# A nanobody against a DUF3558 domain-containing protein from Bosea

Target sequence: MRKLMLPVLATILLAASSGRLAAQGADNPTCKLFTQNEAAAYVGASVGNAESGLLPGSSACSWSGEGADNKMSISVFPAGNALQLKNWGFESWEGFRSLPNIGAKAYVARTPVMEIMGKKMGGEWQSGAIVGNDYVAVGLKGPKANADAAVALLKEAIKRRQ

Starting nanobody: QVQLVESGGGLVQPGGSLRLSCAASGSISSLAAIGWYRQAPGEQRESVASMVGPFDKMYADSVKGRFTISRDNAKNTVALQMNSLKPEDTAVYYCHAKVLRGGKIKDYWGQGTQVTVSS

The site spans a target loop bearing N87, W88 and W93, a nonpolar stretch from P112 to M121, and a sheet surface that includes F77 and Y135. The nanobody's CDR1 meets the loop, CDR2 lies across the sheet and the nonpolar stretch, and CDR3 reaches M114. Numbering is sequential along each chain and follows no antibody scheme.

All structures and binding changes here are computed, reflecting how a predictive model rates each interface, and none is measured. Each variant is built on and compared with the reference, the best design so far.

## CDR1 and CDR3 near the target's W88 and P112

The first variant carries L100W in CDR3, where the leucine only grazes the target's S92, W93 and P112. Predicted affinity decreases. The tryptophan rests on P112, but the binder's A32 loses its contact with that proline, so the larger ring may simply displace a neighbor.

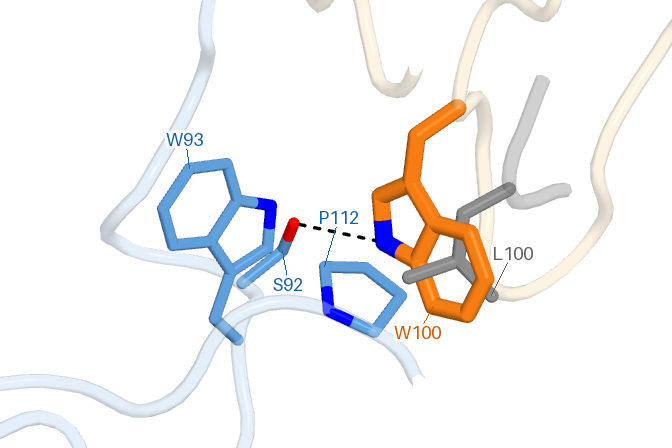
L100W beside the target's S92, W93 and P112, with the old side chain gray, the new one orange and target residues blue. The close-ups each come from a single predicted structure, whose polar contacts are dashed; the text follows the consensus of the predictions, so the two can differ.

A32L+I105V changes a CDR1 alanine that sits against the target's P112 and M114, and a CDR3 isoleucine that skims P112 and V113. Predicted binding is weaker. L32 keeps the alanine's partners and V105 brushes only V113, while the nanobody shifts and its S50 and F55 leave the target's I116 and A137, respectively. Extra bulk at 32 could be responsible, though neither swap is tested alone.

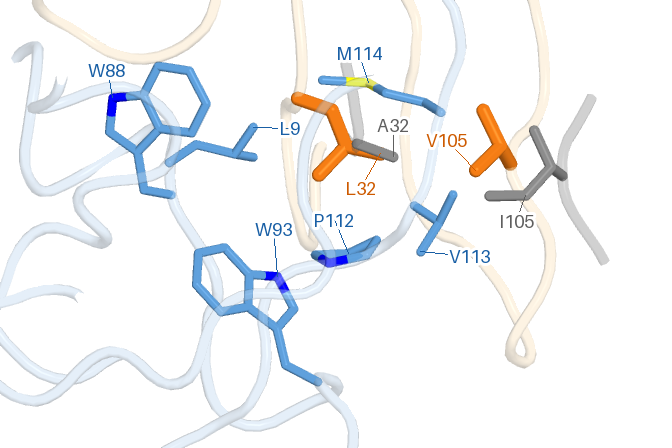
A32L+I105V with target residues including P112, V113 and M114.

L31T replaces a CDR1 leucine that leans on the target's W88 and shares a backbone hydrogen bond with N87. Predicted affinity is essentially unchanged. The threonine makes only glancing contacts, but the binder's A33 gains the target's M114 and its F55 exchanges F77 for S73 and V138. The leucine's contacts appear replaceable.

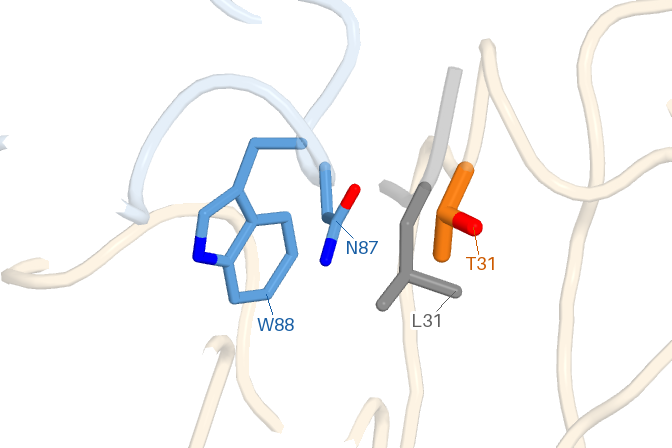
L31T beside the target's N87 and W88.

L31V+A32F alters the same leucine on W88 together with the alanine on P112 and M114. The predicted effect is negative, and the model finds no reliable placement for the nanobody. Because threonine, similar in shape to valine, is tolerated at 31, crowding by F32 is the likelier cause, although the pairing leaves this unproven.

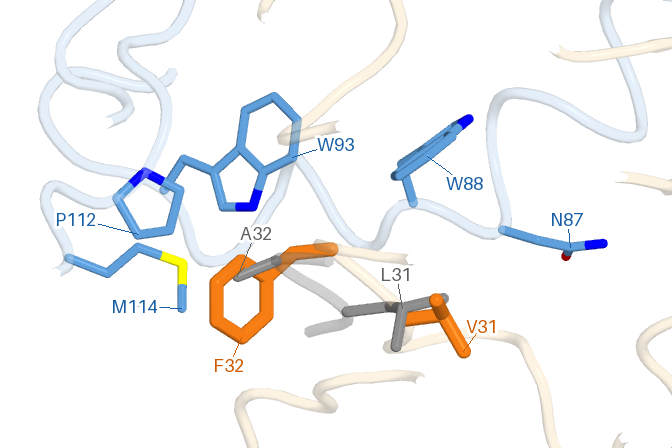
L31V+A32F with the target's N87, W88, W93, P112 and M114.

## CDR2 and CDR3 along the target's strands

In S50R+G53D, both swaps fall in CDR2, where the serine touches the target's I116 and the glycine lies just within reach of W88. Predicted affinity falls sharply. The binding geometry becomes uncertain, so no new contacts can be assigned. Larger, charged groups may fit poorly beside these nonpolar residues, and losing glycine may strain the loop.

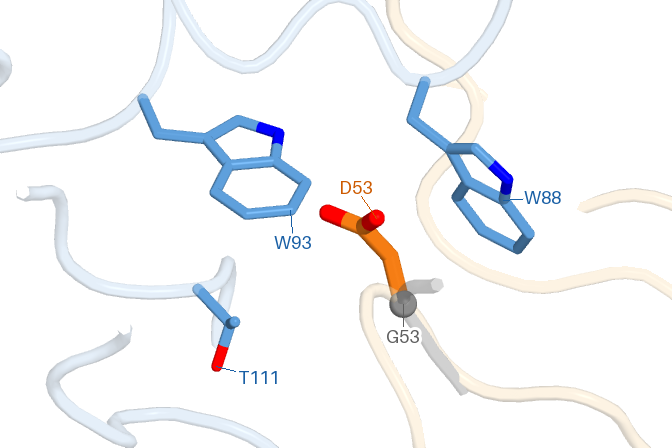
G53D near the target's W88, W93 and T111, with the variant overlaid on the reference pose.

K98L removes a charge from CDR3, where the lysine lies along the target's M114. Predicted binding weakens. Leucine also meets M114, and the binder's Y37 gains the target's M117 while its S50 loses I116. These small exchanges do not clearly explain the result.

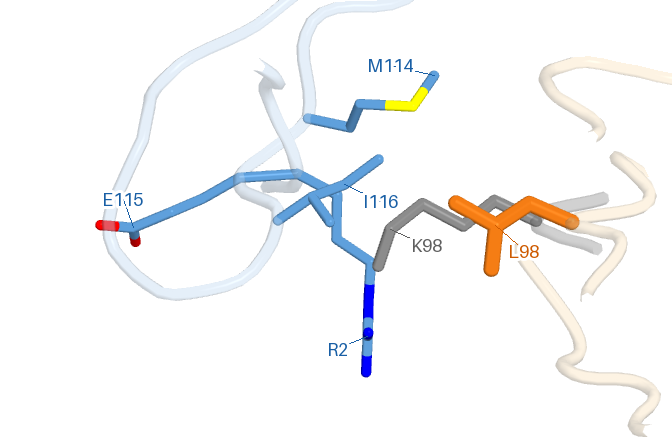
K98L with target residues including M114, E115 and I116.

G53Y+F55L combines a swap at the glycine near W88 with one at a CDR2 phenylalanine nestled among the target's F77, L85, Q126, Y135 and A137. Predicted affinity decreases, and no dependable pose emerges. Leucine may cover the sheet less well, or position 53 may need glycine, whose replacement is shared with the S50R+G53D variant. The starting design remains the reference.

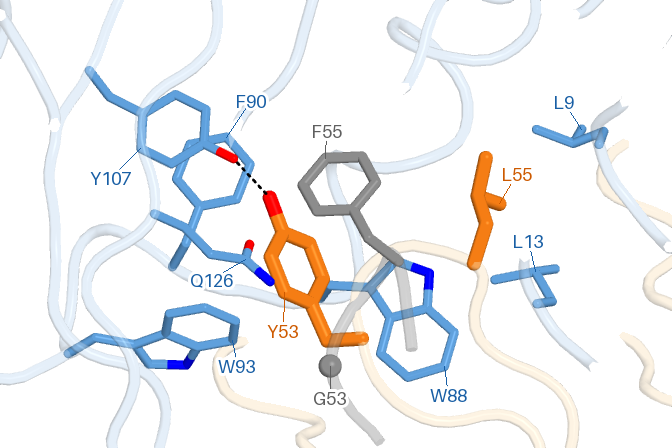
G53Y+F55L with target residues including W88, F90, W93 and Q126.

## The target's W88 loop and the adjoining sheet

L31Y puts an aromatic ring in place of the leucine that contacts the target's N87 and W88. Predicted affinity increases, and this variant becomes the reference. The tyrosine itself only brushes W93, but the nanobody settles differently: its S27 and S30 now lie against W88, and its S29 reaches Y135. Some contacts disappear, including the hydrogen bond from the binder's S30 to the target's S92. The benefit probably comes from reseating CDR1, since the new ring contributes so little directly.

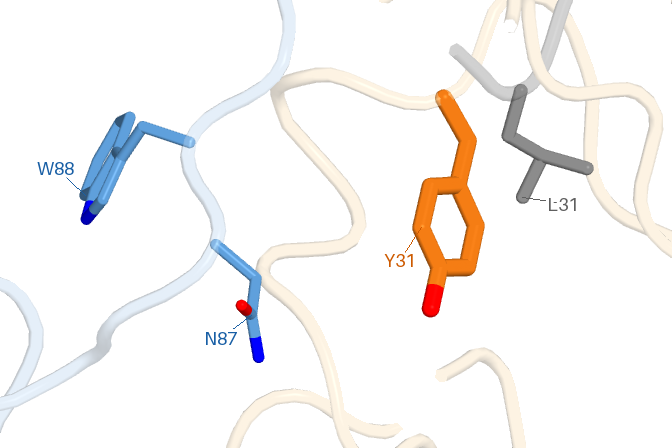
L31Y beside the target's N87 and W88.

S27F+D56H changes a CDR1 serine now resting on the target's L85 and W88, and a CDR2 aspartate that touches M121 and forms a salt bridge with K71 but lies near the like-charged E124. Predicted binding is stronger, and both swaps are carried forward. F27 spreads across the target's A82, L85, W88, F90 and Y135, a hydrophobic patch well suited to a ring. H56 keeps M121 and sheds both the salt bridge and the repulsion. Better burial and electrostatic relief are both plausible, and their shares cannot be separated.

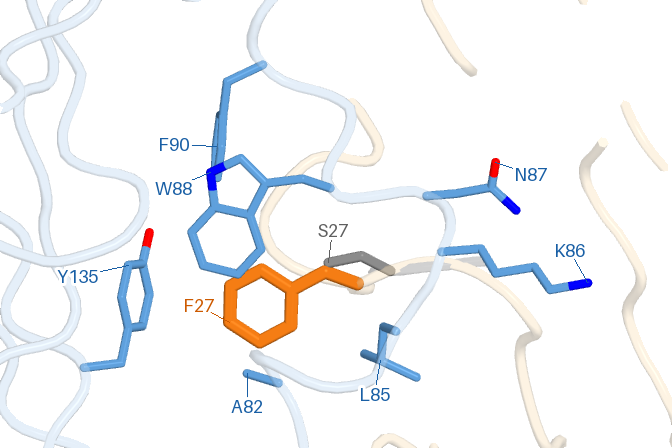
S27F among target residues including A82, L85, W88, F90 and Y135.

S30P+F55N follows. In the reference, the binder's S30 hydrogen-bonds to the target's W88 backbone and to W93 and touches G89 and F90, while its F55 lies over S73, I74 and S75. The predicted effect is strongly negative. The nanobody moves, bringing P30 onto the target's F77 and N55 into a hydrogen bond with S62, and F27 loses much of its patch. Proline cannot donate a hydrogen bond and asparagine offers little nonpolar surface, so either swap could undo the fit.

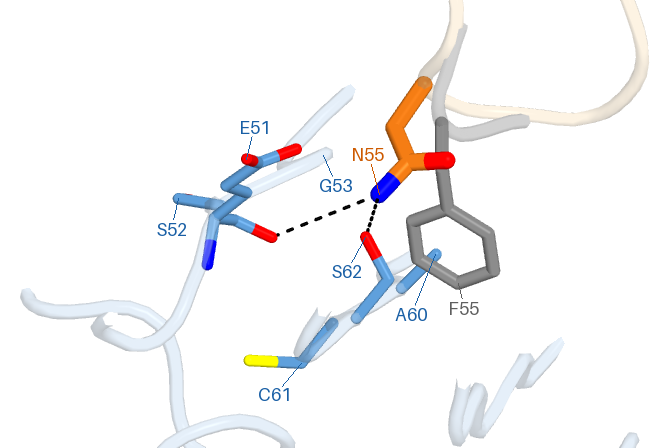
F55N near target residues including A60, C61 and S62, with the previous binder overlaid on the new pose.

F55Y adds only a hydroxyl to the ring covering the target's S73, I74 and S75. Predicted affinity holds about level, and the reference keeps phenylalanine. Tyrosine retains S73, and the binder's K98 gains contact with the target's M114. The sheet seems to accept either ring, with no evident benefit from the hydroxyl.

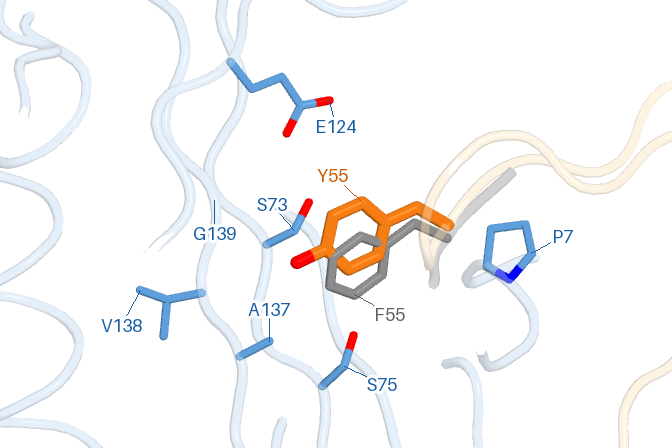
F55Y with target residues including S73, S75, A137, V138 and G139.

## The nonpolar stretch and the flanks of the site

M58R replaces a CDR2 methionine that fits against the target's I116, M117, K119 and M121. Predicted affinity drops steeply. Arginine keeps only M117, and the pose changes enough to break the hydrogen bond between the binder's S30 and the target's W88. A positive charge is probably ill suited to a greasy surface whose edge already carries a lysine.

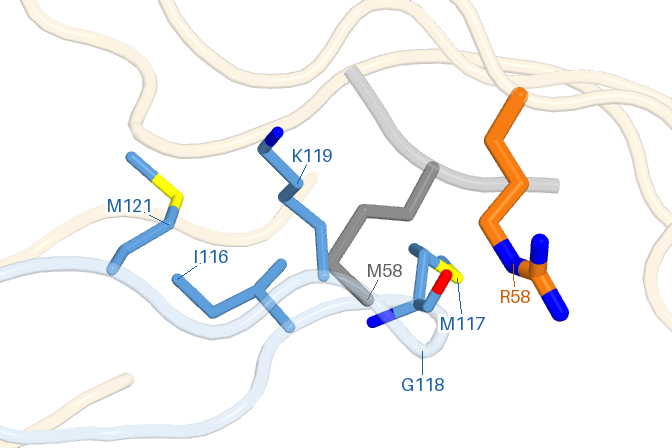
M58R beside the target's I116, M117, G118, K119 and M121.

S29Y enlarges the CDR1 serine that contacts the target's Y135. Predicted binding is much weaker. The tyrosine finds no lasting partner, and the nanobody repositions, drawing F27 away from the target's A82, L85 and F90. There may be room here only for a small side chain.

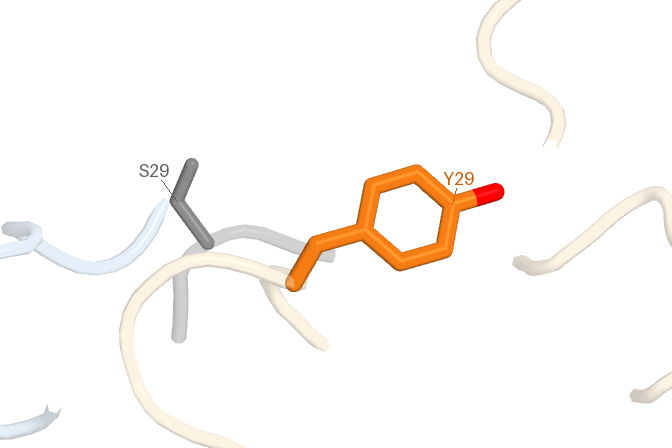
S29Y with the previous binder overlaid on the new pose and no target residue near enough to be drawn.

L100Y revisits the CDR3 leucine, which in this reference lies against the target's W93 and P112. Predicted affinity falls. Tyrosine keeps both partners, but the binder's A32 loses P112 and its A33 loses M114. The echo of L100W suggests that a bulky ring at 100 holds CDR1 away from this surface.

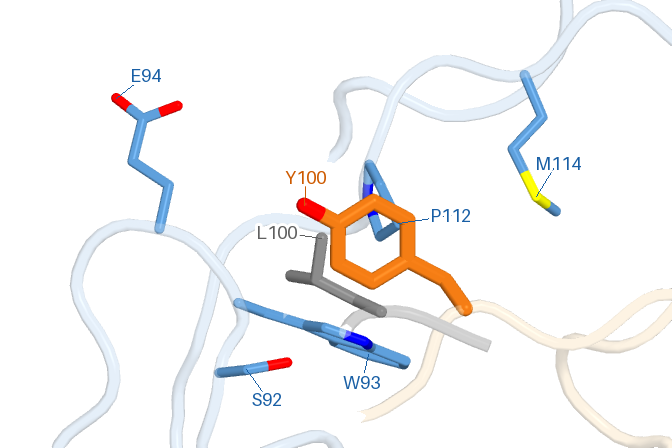
L100Y with the target's S92, W93, E94, P112 and M114.

K57I exchanges a CDR2 lysine that makes only slight contact with the target's L55. Predicted affinity rises, and the swap joins the reference. Isoleucine packs against L55, as does the binder's M51, while its P54 gains the target's A137 and its framework S70 reaches P56. A branched nonpolar side chain likely helps this hydrophobic target loop close against the nanobody.

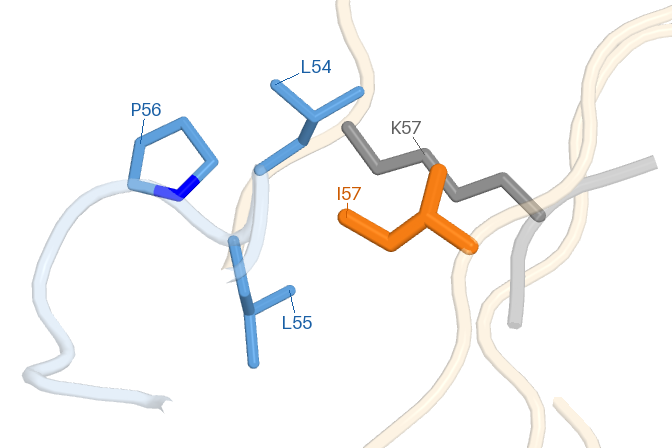
K57I beside the target's L54, L55 and P56.

S30R+V52Y changes the CDR1 serine that hydrogen-bonds to the target's W88 backbone and touches G89 and F90, along with a CDR2 valine resting on M121. Predicted affinity decreases greatly. R30 forms a salt bridge with the target's E91, and Y52 hydrogen-bonds to the P112 backbone and lies along M114, I116 and M121. However, the nanobody shifts, and F27 loses the target's A82, L85 and N87. The new contacts apparently fail to make up for the disturbed fit, which either swap could cause.

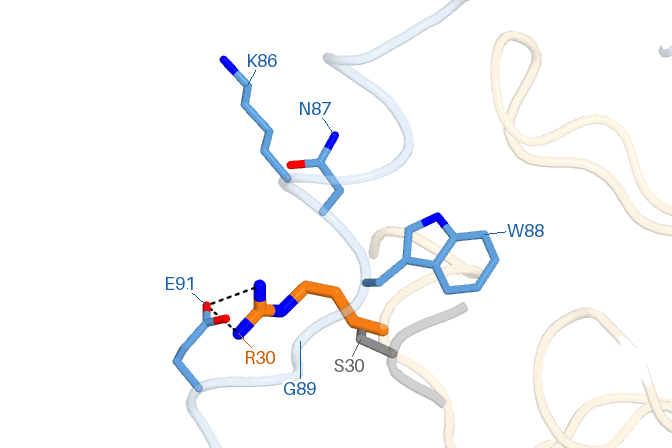
S30R near the target's K86, N87, W88, G89 and E91, with the previous binder overlaid on the new pose.

## The interface as a whole

The best design carries S27F+L31Y+D56H+K57I. Its predicted binding is far stronger than that of the starting nanobody, and its interface is modelled with confidence.

Final nanobody: QVQLVESGGGLVQPGGSLRLSCAASGFISSYAAIGWYRQAPGEQRESVASMVGPFHIMYADSVKGRFTISRDNAKNTVALQMNSLKPEDTAVYYCHAKVLRGGKIKDYWGQGTQVTVSS

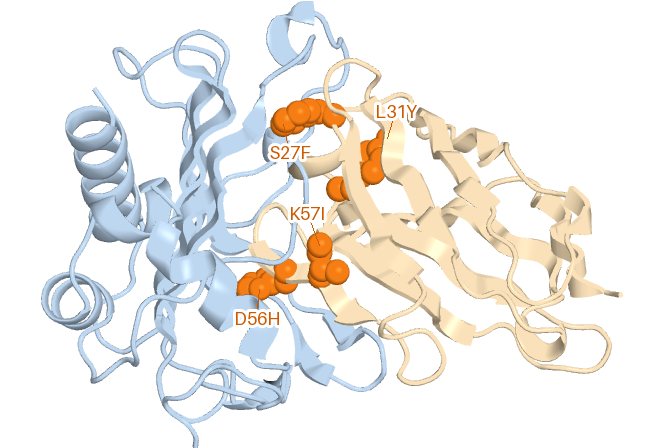
The final complex, with the target pale blue, the binder pale orange and the side chains that differ from the start shown as orange spheres.

In CDR1, the predictions favor an aromatic ring at binder position 27, covering the target's A82, L85, W88, F90 and Y135. Small residues accompany it: S29 against Y135, S30 bonded to the W88 backbone, and A32 against P112 and M114. Tyrosine is preferred at 31, apparently for its effect on the pose.

In CDR2, they favor phenylalanine or tyrosine at 55 over the target's sheet, isoleucine at 57 against L55, and methionine at 58 against I116, M117 and M121. The binder's H56, which in the final model hydrogen-bonds to the target's K71 and E124, appears to suit that mixed-charge spot. In CDR3, lysine is preferred to leucine at 98, and leucine to an aromatic ring at 100.

The predictions argue against bulk at 29 and arginine at 58. They also discourage replacing S30, A32, S50, V52 or G53, though that evidence comes only from paired swaps. Above all, they favor keeping F27 seated in its patch, since every variant that pulls it from part of that surface has much weaker predicted binding, whatever contacts it gains elsewhere.